# Nanobody design review: a Maritalea mobilis response regulator receiver domain

The target was the response regulator receiver domain-containing protein from Maritalea mobilis.

Target sequence: MCMTNFISNSVLIVEDDPFVLMDACDAVASLGVECLVASDCESADSILQSRPCSCALLDFDLKQENSVPIAQQLATQGTPFCFVSGRSKQEILAATGFEAPVFTKPVNYAEIAETLLSST

Starting nanobody, numbered sequentially along the chain: QVQLQESGGGLVQAGGSLRLSCKASGITVSKYMMTWYRQAPGKERELVALIFSQGIAGTVDSVKGRFTISRDNVQNTVYLEMNNLKPEDTAVYYCNARRALLREDYWGQGTQVTVSS

This is the structural model for those sequences.
């Protein structure tokens, strides 16, 4: 709900596997950047309502949904993001209609986060 | 000072159940990623279960369906409920509290779980 009065870099990671989330958060923390975690679209939306993030890494396939609603919100807000997926870029484009970077699993979360943070 | 105190271990027959507790002081468990690890004699310490500050939780595949991690923010305590215990679950179980960005990493002294056949 509230915006902070100071700017800090943060990376939102949306992923339903808690052990993948732990690995990704450790990688992001190694860059000295705050990691915000969510396991579904509802939780991700709640985080984004309380504060903006600098960029986001979205697992395309979540437990009972995909991450398209969050991707749409980030695109509208102009926030850099990418999909991390076992699906190809063409498959995601066909399903979502969004042009966004897609990194095929397995990935290096620190490298992806660093790339996205550089584009801001 | 920060202290994590594990309890609830002991000797139990295969198929039995135990609930481990990790009571914290000096920190608020809901602000940390809380993790259970275990270490059997002659083996490296291995991850068993975790719960993020936001409540996302999970267990490793080898104990999935048998172990459950939970947190009681009022009691400032993290639990590991262990069911259908097997001799291979025999280990010292450790509680860990971590915030990687702030380089905070706290460990308890461990509690012994012994599962007899």
């Amino acid at each position: 709900m509230c915006m902070t009065n100071f700017i800090s870099n943060s990376v939102l990671i949306v992923e339903d596997d808690p052990f993948v989330l732990m690995d990704a958060c450790d990688a992001v923390a190694s860059l000295g950047v705050e990691c915000l975690v969510a396991s579904d679209c509802e939780s991700a939306d709640s985080i984004l309502q309380s504060r903006p993030c600098s960029c986001a890494l979205l697992d395309f396939d979540l437990k009972q949904e995909n991450s398209v609603p969050i991707a749409q919100q980030l695109a509208t807000q102009g926030t850099p993001f990418c999909f991390v997926s076992g699906r190809s870029k063409q498959e995601i484009l066909a399903a979502t209609g969004f042009e966004a970077p897609v990194f095929t699993k397995p990935v290096n979360y620190a490298e992806i986060a660093e790339t996205l943070l550089s584009s801001t | 000072q920060v202290q994590l105190q594990e309890s609830g271990g002991g000797l139990v027959q295969a198929g039995g159940s135990l609930r481990l507790s990790c009571k914290a002081s000096g920190i608020t468990v809901s602000k940390y990623m809380m993790t259970w690890y275990r270490q059997a004699p002659g083996k490296e310490r291995e991850l068993v279960a975790l719960i993020f500050s936001q409540g996302i939780a999970g267990t490793v595949d080898s104990v999935k369906g048998r172990f459950t991690i939970s947190r009681d923010n009022v009691q400032n305590t993290v639990y590991l409920e262990m069911n259908n215990l097997k001799p291979e679950d025999t280990a010292v179980y450790y509680c860990n509290a971590r915030r990687a960005l702030l380089r905070e990493d706290y460990w308890g002294q461990g509690t012994q779980v012994t599962v007899s056949s």

All structures and binding effects described here were computed by a prediction model, not measured in a laboratory.

## CDR2 and CDR3

The first mutant, Phe52Lys/Gly58Met, changed CDR2, where Phe52 lay against the target's Pro18, Leu21 and Met22, and Gly58 grazed Pro18 and Phe19. Predicted binding was far weaker than for the starting design. No reliable complex emerged. A charged lysine would suit this nonpolar patch poorly, although the methionine may have contributed.

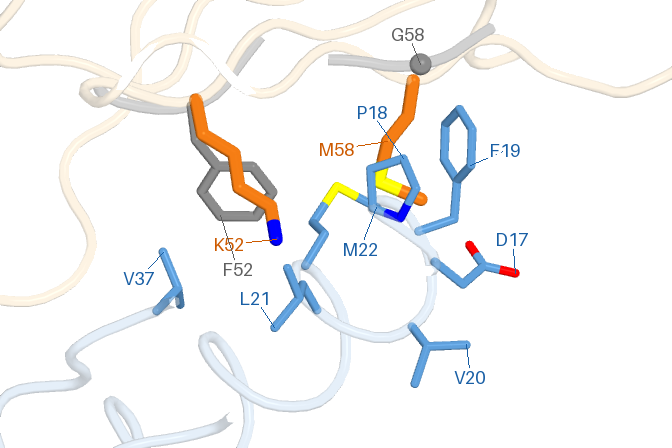
Phe52Lys/Gly58Met laid onto the earlier pose near target Pro18, Phe19, Leu21 and Met22, with old side chains gray, new ones orange and target residues blue. These views use one predicted model apiece and draw its polar contacts as dashes; only those that persist from model to model count as bonds in the text.

Gly58Asp/Leu101Gln altered the same glycine along with a CDR3 leucine that rested on the target's Gly32 and Glu34. It came out behind in the prediction, and its placement was uncertain. Both mutations put polar groups at previously nonpolar contacts, so either could have been responsible.

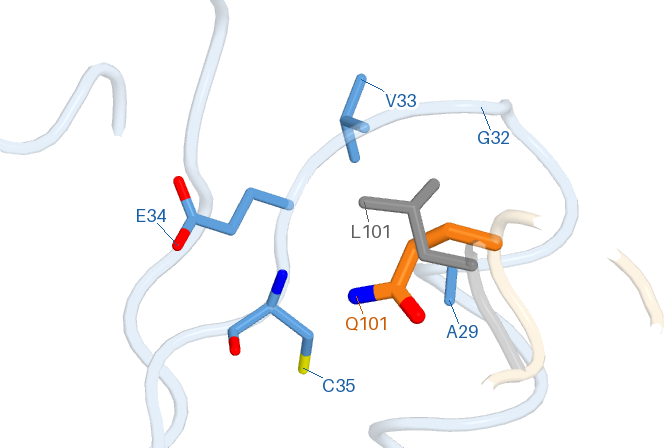
Leu101Gln beside target Gly32, Val33 and Glu34.

Arg99Val replaced a CDR3 arginine that had no consistent contact with the target. The modelled interaction got stronger, and this mutant became the incumbent. Valine made no lasting contact either, so the interface did not explain the gain; an effect on loop shape was one possibility.

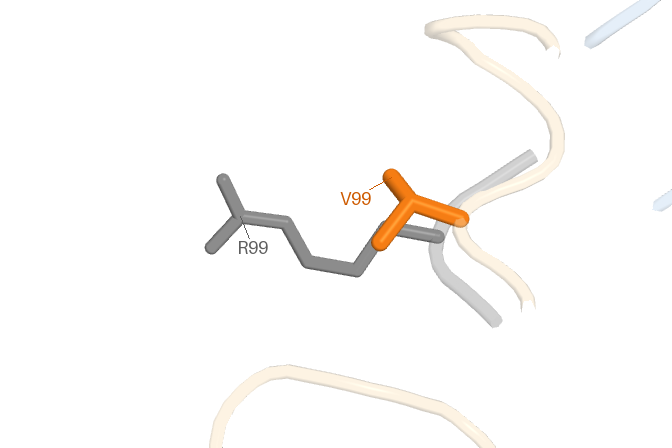
Arg99Val, with no target residue close enough to be drawn.

## Around the target's Pro18

In Gly58Met/Arg103Asn, the glycine beside the target's Pro18 and Phe19 was changed together with a CDR3 arginine that brushed Ala29 and Ser30. Predicted binding was weaker than the incumbent's. Met58 reached the target's Asp16, Asp17, Pro18 and Leu21, while Asn103 made no regular contact. The binder's Gln54 gained a hydrogen bond to the backbone of target Cys35, but its Lys64 came near the like-charged target Lys63. Binder Leu50 also lost Phe19, and Phe52 lost Pro18 and Met22, suggesting that making room for methionine had displaced more useful packing.

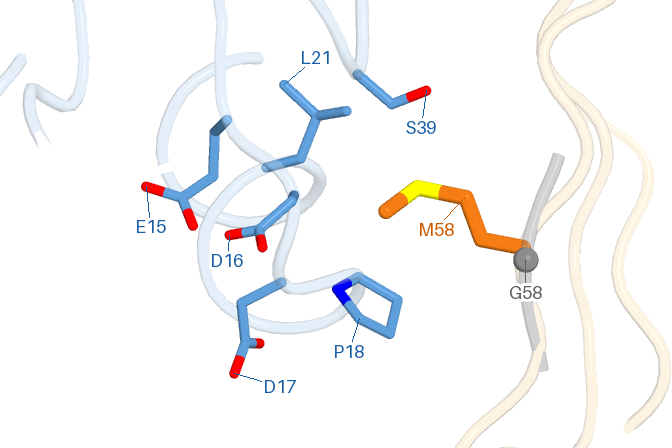
Gly58Met near target Asp16, Asp17, Pro18 and Leu21, with the old binder laid onto the new pose.

Gly58Arg tested that lightly touching glycine on its own. The mutant came out far behind in the prediction and could not be docked with confidence. This isolated position 58 as sensitive, probably because there was little room beside the target's Pro18 and Phe19, or because CDR2 needed glycine's backbone freedom.

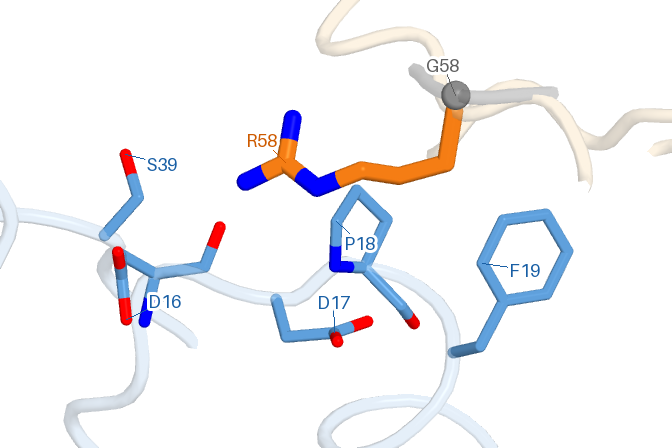
Gly58Arg laid onto the earlier pose near target Asp17, Pro18 and Phe19.

Phe52Tyr/Thr59Ser made two conservative changes in CDR2. The incumbent's Phe52 touched the target's Pro18, Leu21, Met22 and Val37, while Thr59 just reached Phe19. The modelled interaction got much weaker, with no well-defined arrangement of the chains. Tyrosine's hydroxyl may have been hard to bury among nonpolar residues, though the loss of threonine's methyl group was not tested separately.

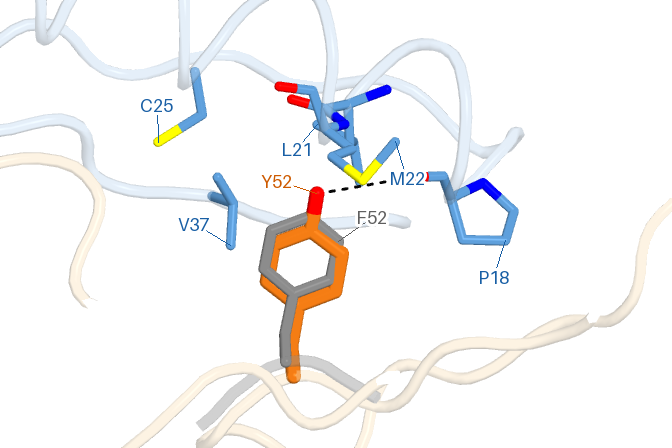
Phe52Tyr among target Pro18, Leu21, Met22 and Val37.

Gly58Ile/Arg98Thr replaced the glycine near the target's Pro18 and the CDR3 arginine that formed a salt bridge with the target's Asp26. The pair was expected to reduce affinity sharply, and gave no trustworthy complex. A branched side chain could have crowded position 58, while threonine could not supply the lost positive charge.

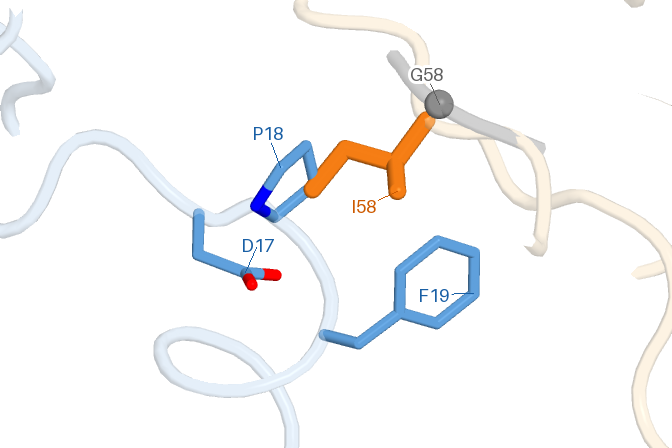
Gly58Ile laid onto the earlier pose beside target Asp17, Pro18 and Phe19.

## The hydrophobic contacts of CDR2

Ile56Ser/Leu101Ser shortened two aliphatic residues. Ile56 had covered the target's Pro18, Leu21, Ala38 and Ser39, and Leu101 had lain across Gly32, Val33 and Glu34. Predicted binding was much weaker, and the binder's position was unresolved. Small, polar serines presumably buried too little surface at one or both sites.

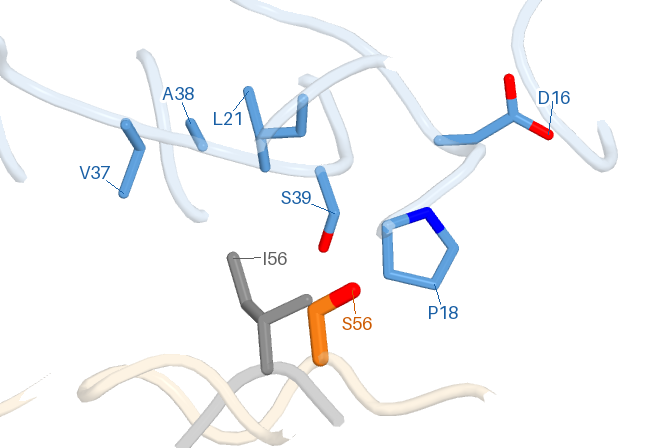
Ile56Ser near target Pro18, Leu21, Val37, Ala38 and Ser39.

Leu50Met/Phe52Leu exchanged one hydrophobic pair for another. Leu50 had contacted the target's Pro18, Phe19 and Met22, next to Phe52 on Pro18, Leu21, Met22 and Val37. This mutant finished far behind in the prediction, without a dependable binding mode. Hydrophobicity alone seemed insufficient: the patch probably required leucine's branching, phenylalanine's flat ring, or both.

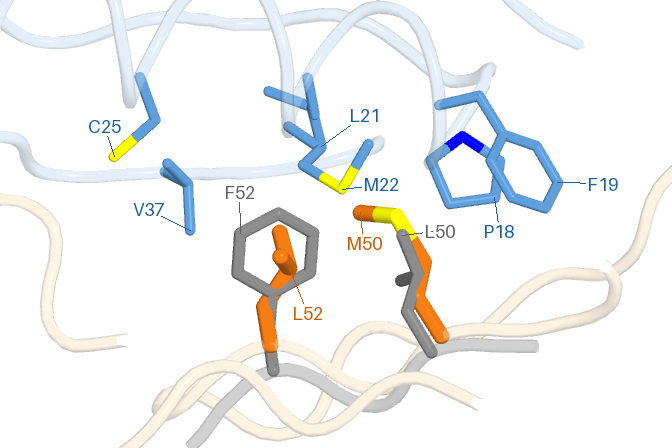
Leu50Met/Phe52Leu against target Pro18, Phe19, Leu21, Met22 and Val37.

Phe52Tyr/Gly58Leu enlarged both CDR2 residues, one seated on the target's Pro18, Leu21, Met22 and Val37, the other at the edge of Pro18 and Phe19. The modelled interaction weakened greatly, and no credible pose was found. A buried hydroxyl and crowding at position 58 were both plausible causes.

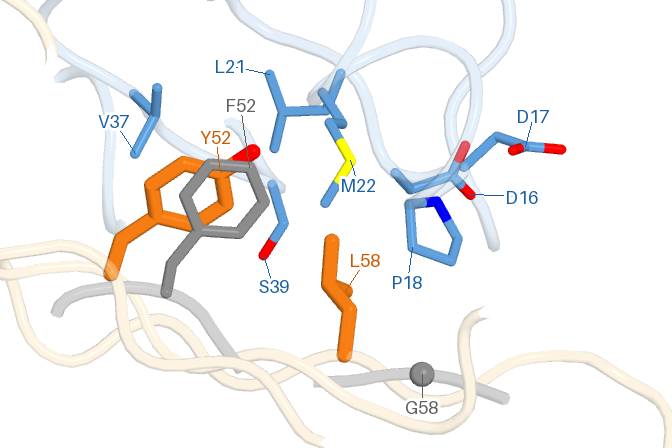
Phe52Tyr/Gly58Leu near target Pro18, Leu21, Met22 and Val37.

Leu50Asp/Ala57Lys introduced opposite charges where Leu50 met the target's Pro18, Phe19 and Met22 and Ala57 skimmed Pro18. It was expected to reduce affinity severely. The model could not settle on a complex. Burying aspartate against this oily surface would cost it its water without offering a partner, and lysine may have added strain.

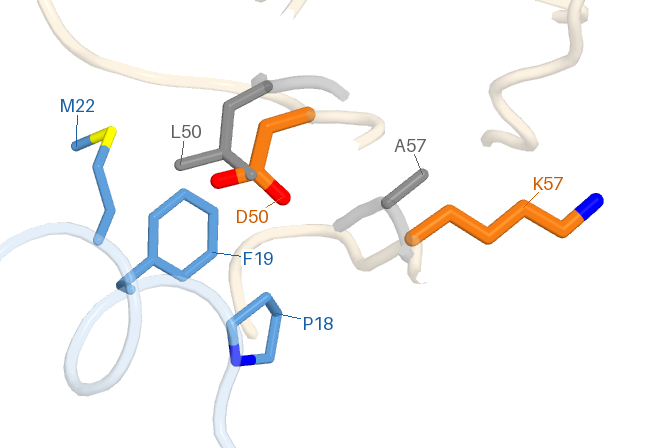
Leu50Asp/Ala57Lys facing target Pro18, Phe19 and Met22.

Ile56Val/Ala100Pro trimmed the isoleucine on the target's Pro18, Leu21, Ala38 and Ser39, and changed a CDR3 alanine in light contact with Asp26 and Ala29. It came out ahead in the prediction and became the incumbent, retaining Val99. Val56 sat on the target's Leu21, Val37, Ala38 and Ser39, Pro100 kept alanine's light contacts, and binder Leu50 lost its contact with Pro18. Valine may have fitted the target's strand better, or proline may have stiffened CDR3; neither was tested alone.

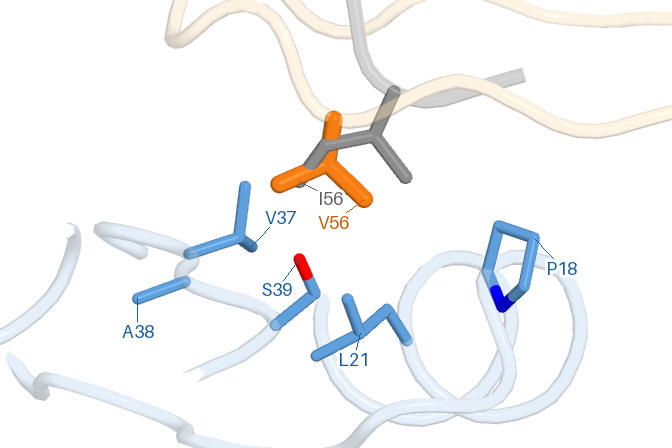
Ile56Val beside target Pro18, Leu21, Val37, Ala38 and Ser39.

## The Asp26 region and the flanking loops

Met33Arg/Asp105Asn changed a CDR1 methionine lying on the target's Met22 and a CDR3 aspartate with no stable target contact. Predicted binding was stronger, and both mutations joined the incumbent. Arg33 preserved the Met22 contact and formed a salt bridge with the target's Asp26, while binder Arg98 lost its bridge to that residue. Arginine plausibly suited the site by pairing a nonpolar stem with a charged tip. Asn105 stayed clear of the target, but removing a negative charge could also have helped near an acidic surface.

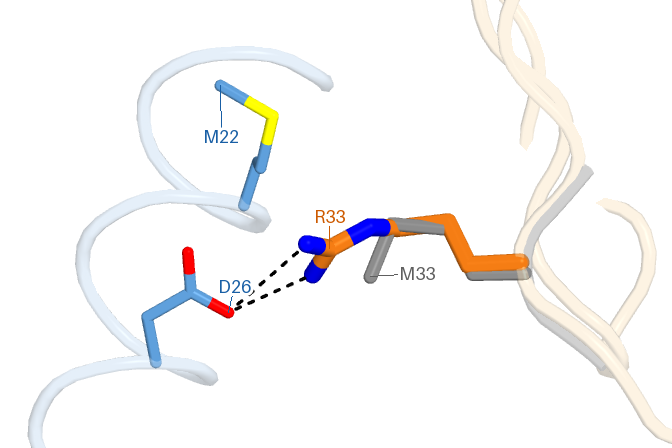
Met33Arg with target Met22 and Asp26.

Pro100Glu replaced the proline that lightly touched the target's Asp26 and Ala29. The prediction was essentially level, so the incumbent stayed. Glutamate made fuller contact with both residues but brought its negative charge close to Asp26. Added packing and repulsion may have cancelled, and proline itself appeared dispensable.

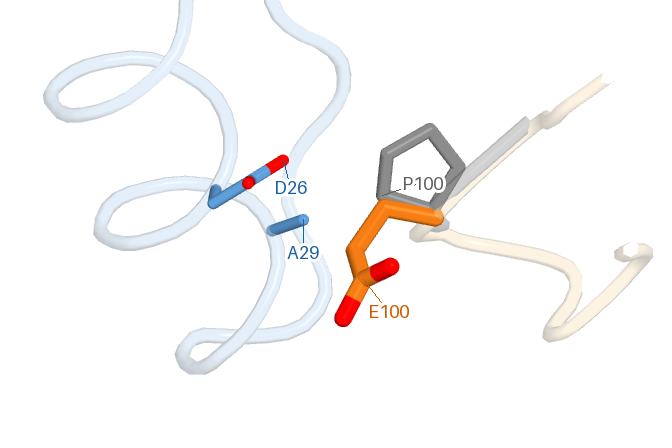
Pro100Glu next to target Asp26 and Ala29.

Val56Ile/Gly58Asp restored the original isoleucine where the incumbent's valine touched the target's Pro18, Leu21, Val37, Ala38 and Ser39, and again replaced the glycine beside Pro18 and Phe19. The modelled interaction got far weaker, leaving the orientation in doubt. Since earlier incumbents had accommodated isoleucine, aspartate was the likelier cause, perhaps through crowding or repulsion from the target's nearby Asp16 and Asp17.

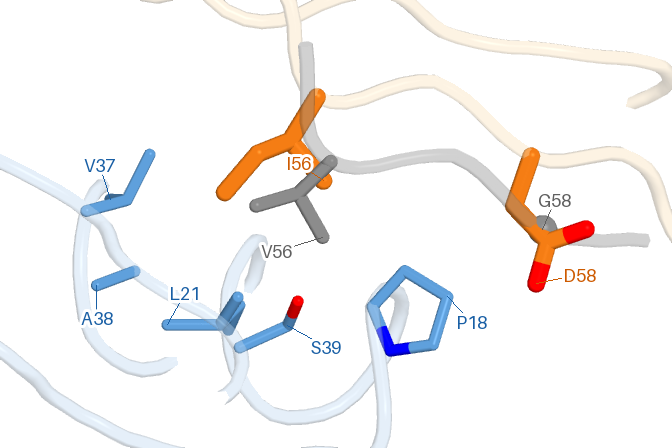
Val56Ile/Gly58Asp near target Pro18, Leu21, Val37, Ala38 and Ser39.

Arg98Gln changed the CDR3 arginine that no longer held a steady contact with the target. Predicted binding was about the same, and the mutation was not kept. Glutamine also stayed out of the interface. With binder Arg33 serving the target's Asp26, the charge at position 98 seemed redundant.

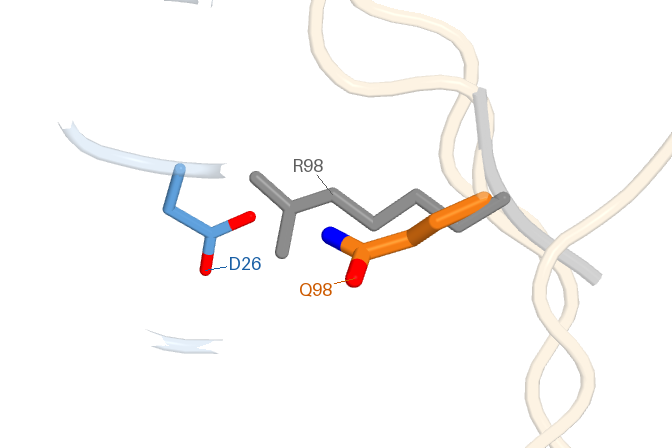
Arg98Gln with target Asp26.

Gly58Ala/Pro100Thr altered two glancing contacts, the glycine's with the target's Pro18 and Phe19 and the proline's with Asp26 and Ala29. The mutant fell far behind in the prediction. Ala58 pressed on Pro18, and Thr100 lay against Asp26 and Ala29 with a hydrogen bond to Asp26, but the binder's framework Leu47 lost the target's Met22. Because position 100 had tolerated varied side chains, suspicion fell on position 58, where even a methyl group may have shifted the binder.

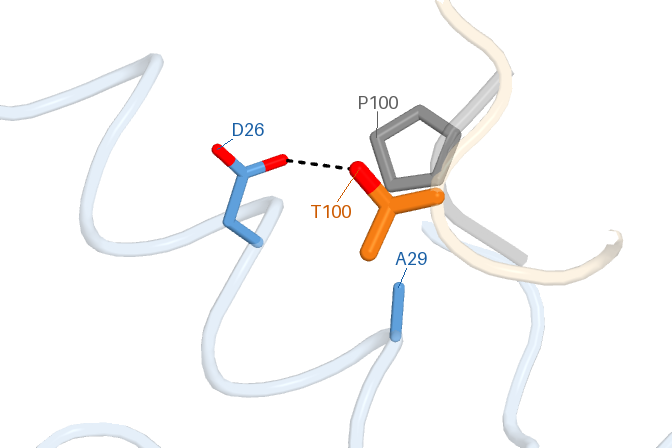
Pro100Thr beside target Asp26 and Ala29.

Ser53Pro/Leu101Met replaced a CDR2 serine without persistent target contacts and the CDR3 leucine on the target's Gly32, Val33 and Glu34. The combination was expected to enhance affinity and became the incumbent. Met101 touched the same residues as leucine, and Pro53 remained off the target, so the contacts left the gain unexplained. Proline may have steadied CDR2, or flexible methionine may have followed the surface more closely.

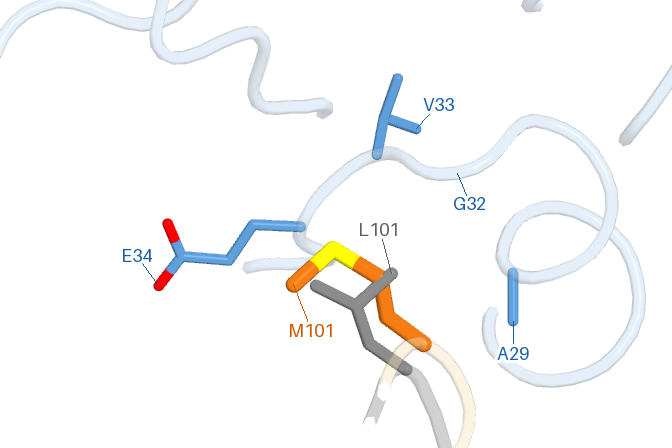
Leu101Met against target Gly32, Val33 and Glu34.

## The interface as a whole

The best design carried Met33Arg/Ser53Pro/Ile56Val/Arg99Val/Ala100Pro/Leu101Met/Asp105Asn. Its interface was modelled with confidence, and its predicted binding was far stronger than the starting nanobody's.

Final sequence: QVQLQESGGGLVQAGGSLRLSCKASGITVSKYRMTWYRQAPGKERELVALIFPQGVAGTVDSVKGRFTISRDNVQNTVYLEMNNLKPEDTAVYYCNARVPMLRENYWGQGTQVTVSS

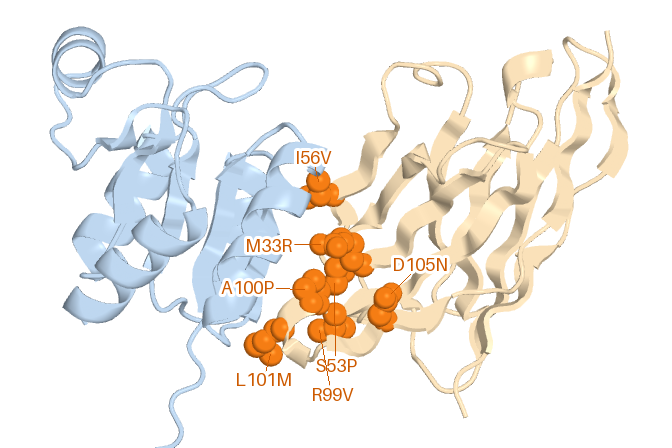
The whole final complex, with the target pale blue, the binder pale orange and side chains that differ from the start as orange spheres.

The predictions favored a closely fitted hydrophobic core on the target's helical Pro18, Phe19, Leu21 and Met22. Binder Leu47 and Leu50 covered Phe19 and Met22, Val60 added to the Phe19 contact, and the Phe52 ring spanned Pro18, Leu21, Met22 and Val37. A compact aliphatic residue at binder position 56 extended this core to the strand around the target's Val37 and Ala38, while binder Gln54 touched Val37 and Ile47.

At the margins, they favored a positive partner for the target's Asp26, supplied by binder Arg33, and a sizeable nonpolar residue at position 101 over the target's Gly32 to Glu34. Valine at binder position 99 helped without touching the target, and positions 98 and 100 tolerated some change once Arg33 was present.

The predictions argued most consistently against replacing binder Gly58: every mutant that did so came out behind, although only arginine was tested alone. They also disfavored changes to Leu50 and Phe52, even conservative ones, and polar residues at positions 56 and 101, all on evidence from paired mutations. New contacts were best avoided when they came at the expense of packing on the target's Phe19 and Met22.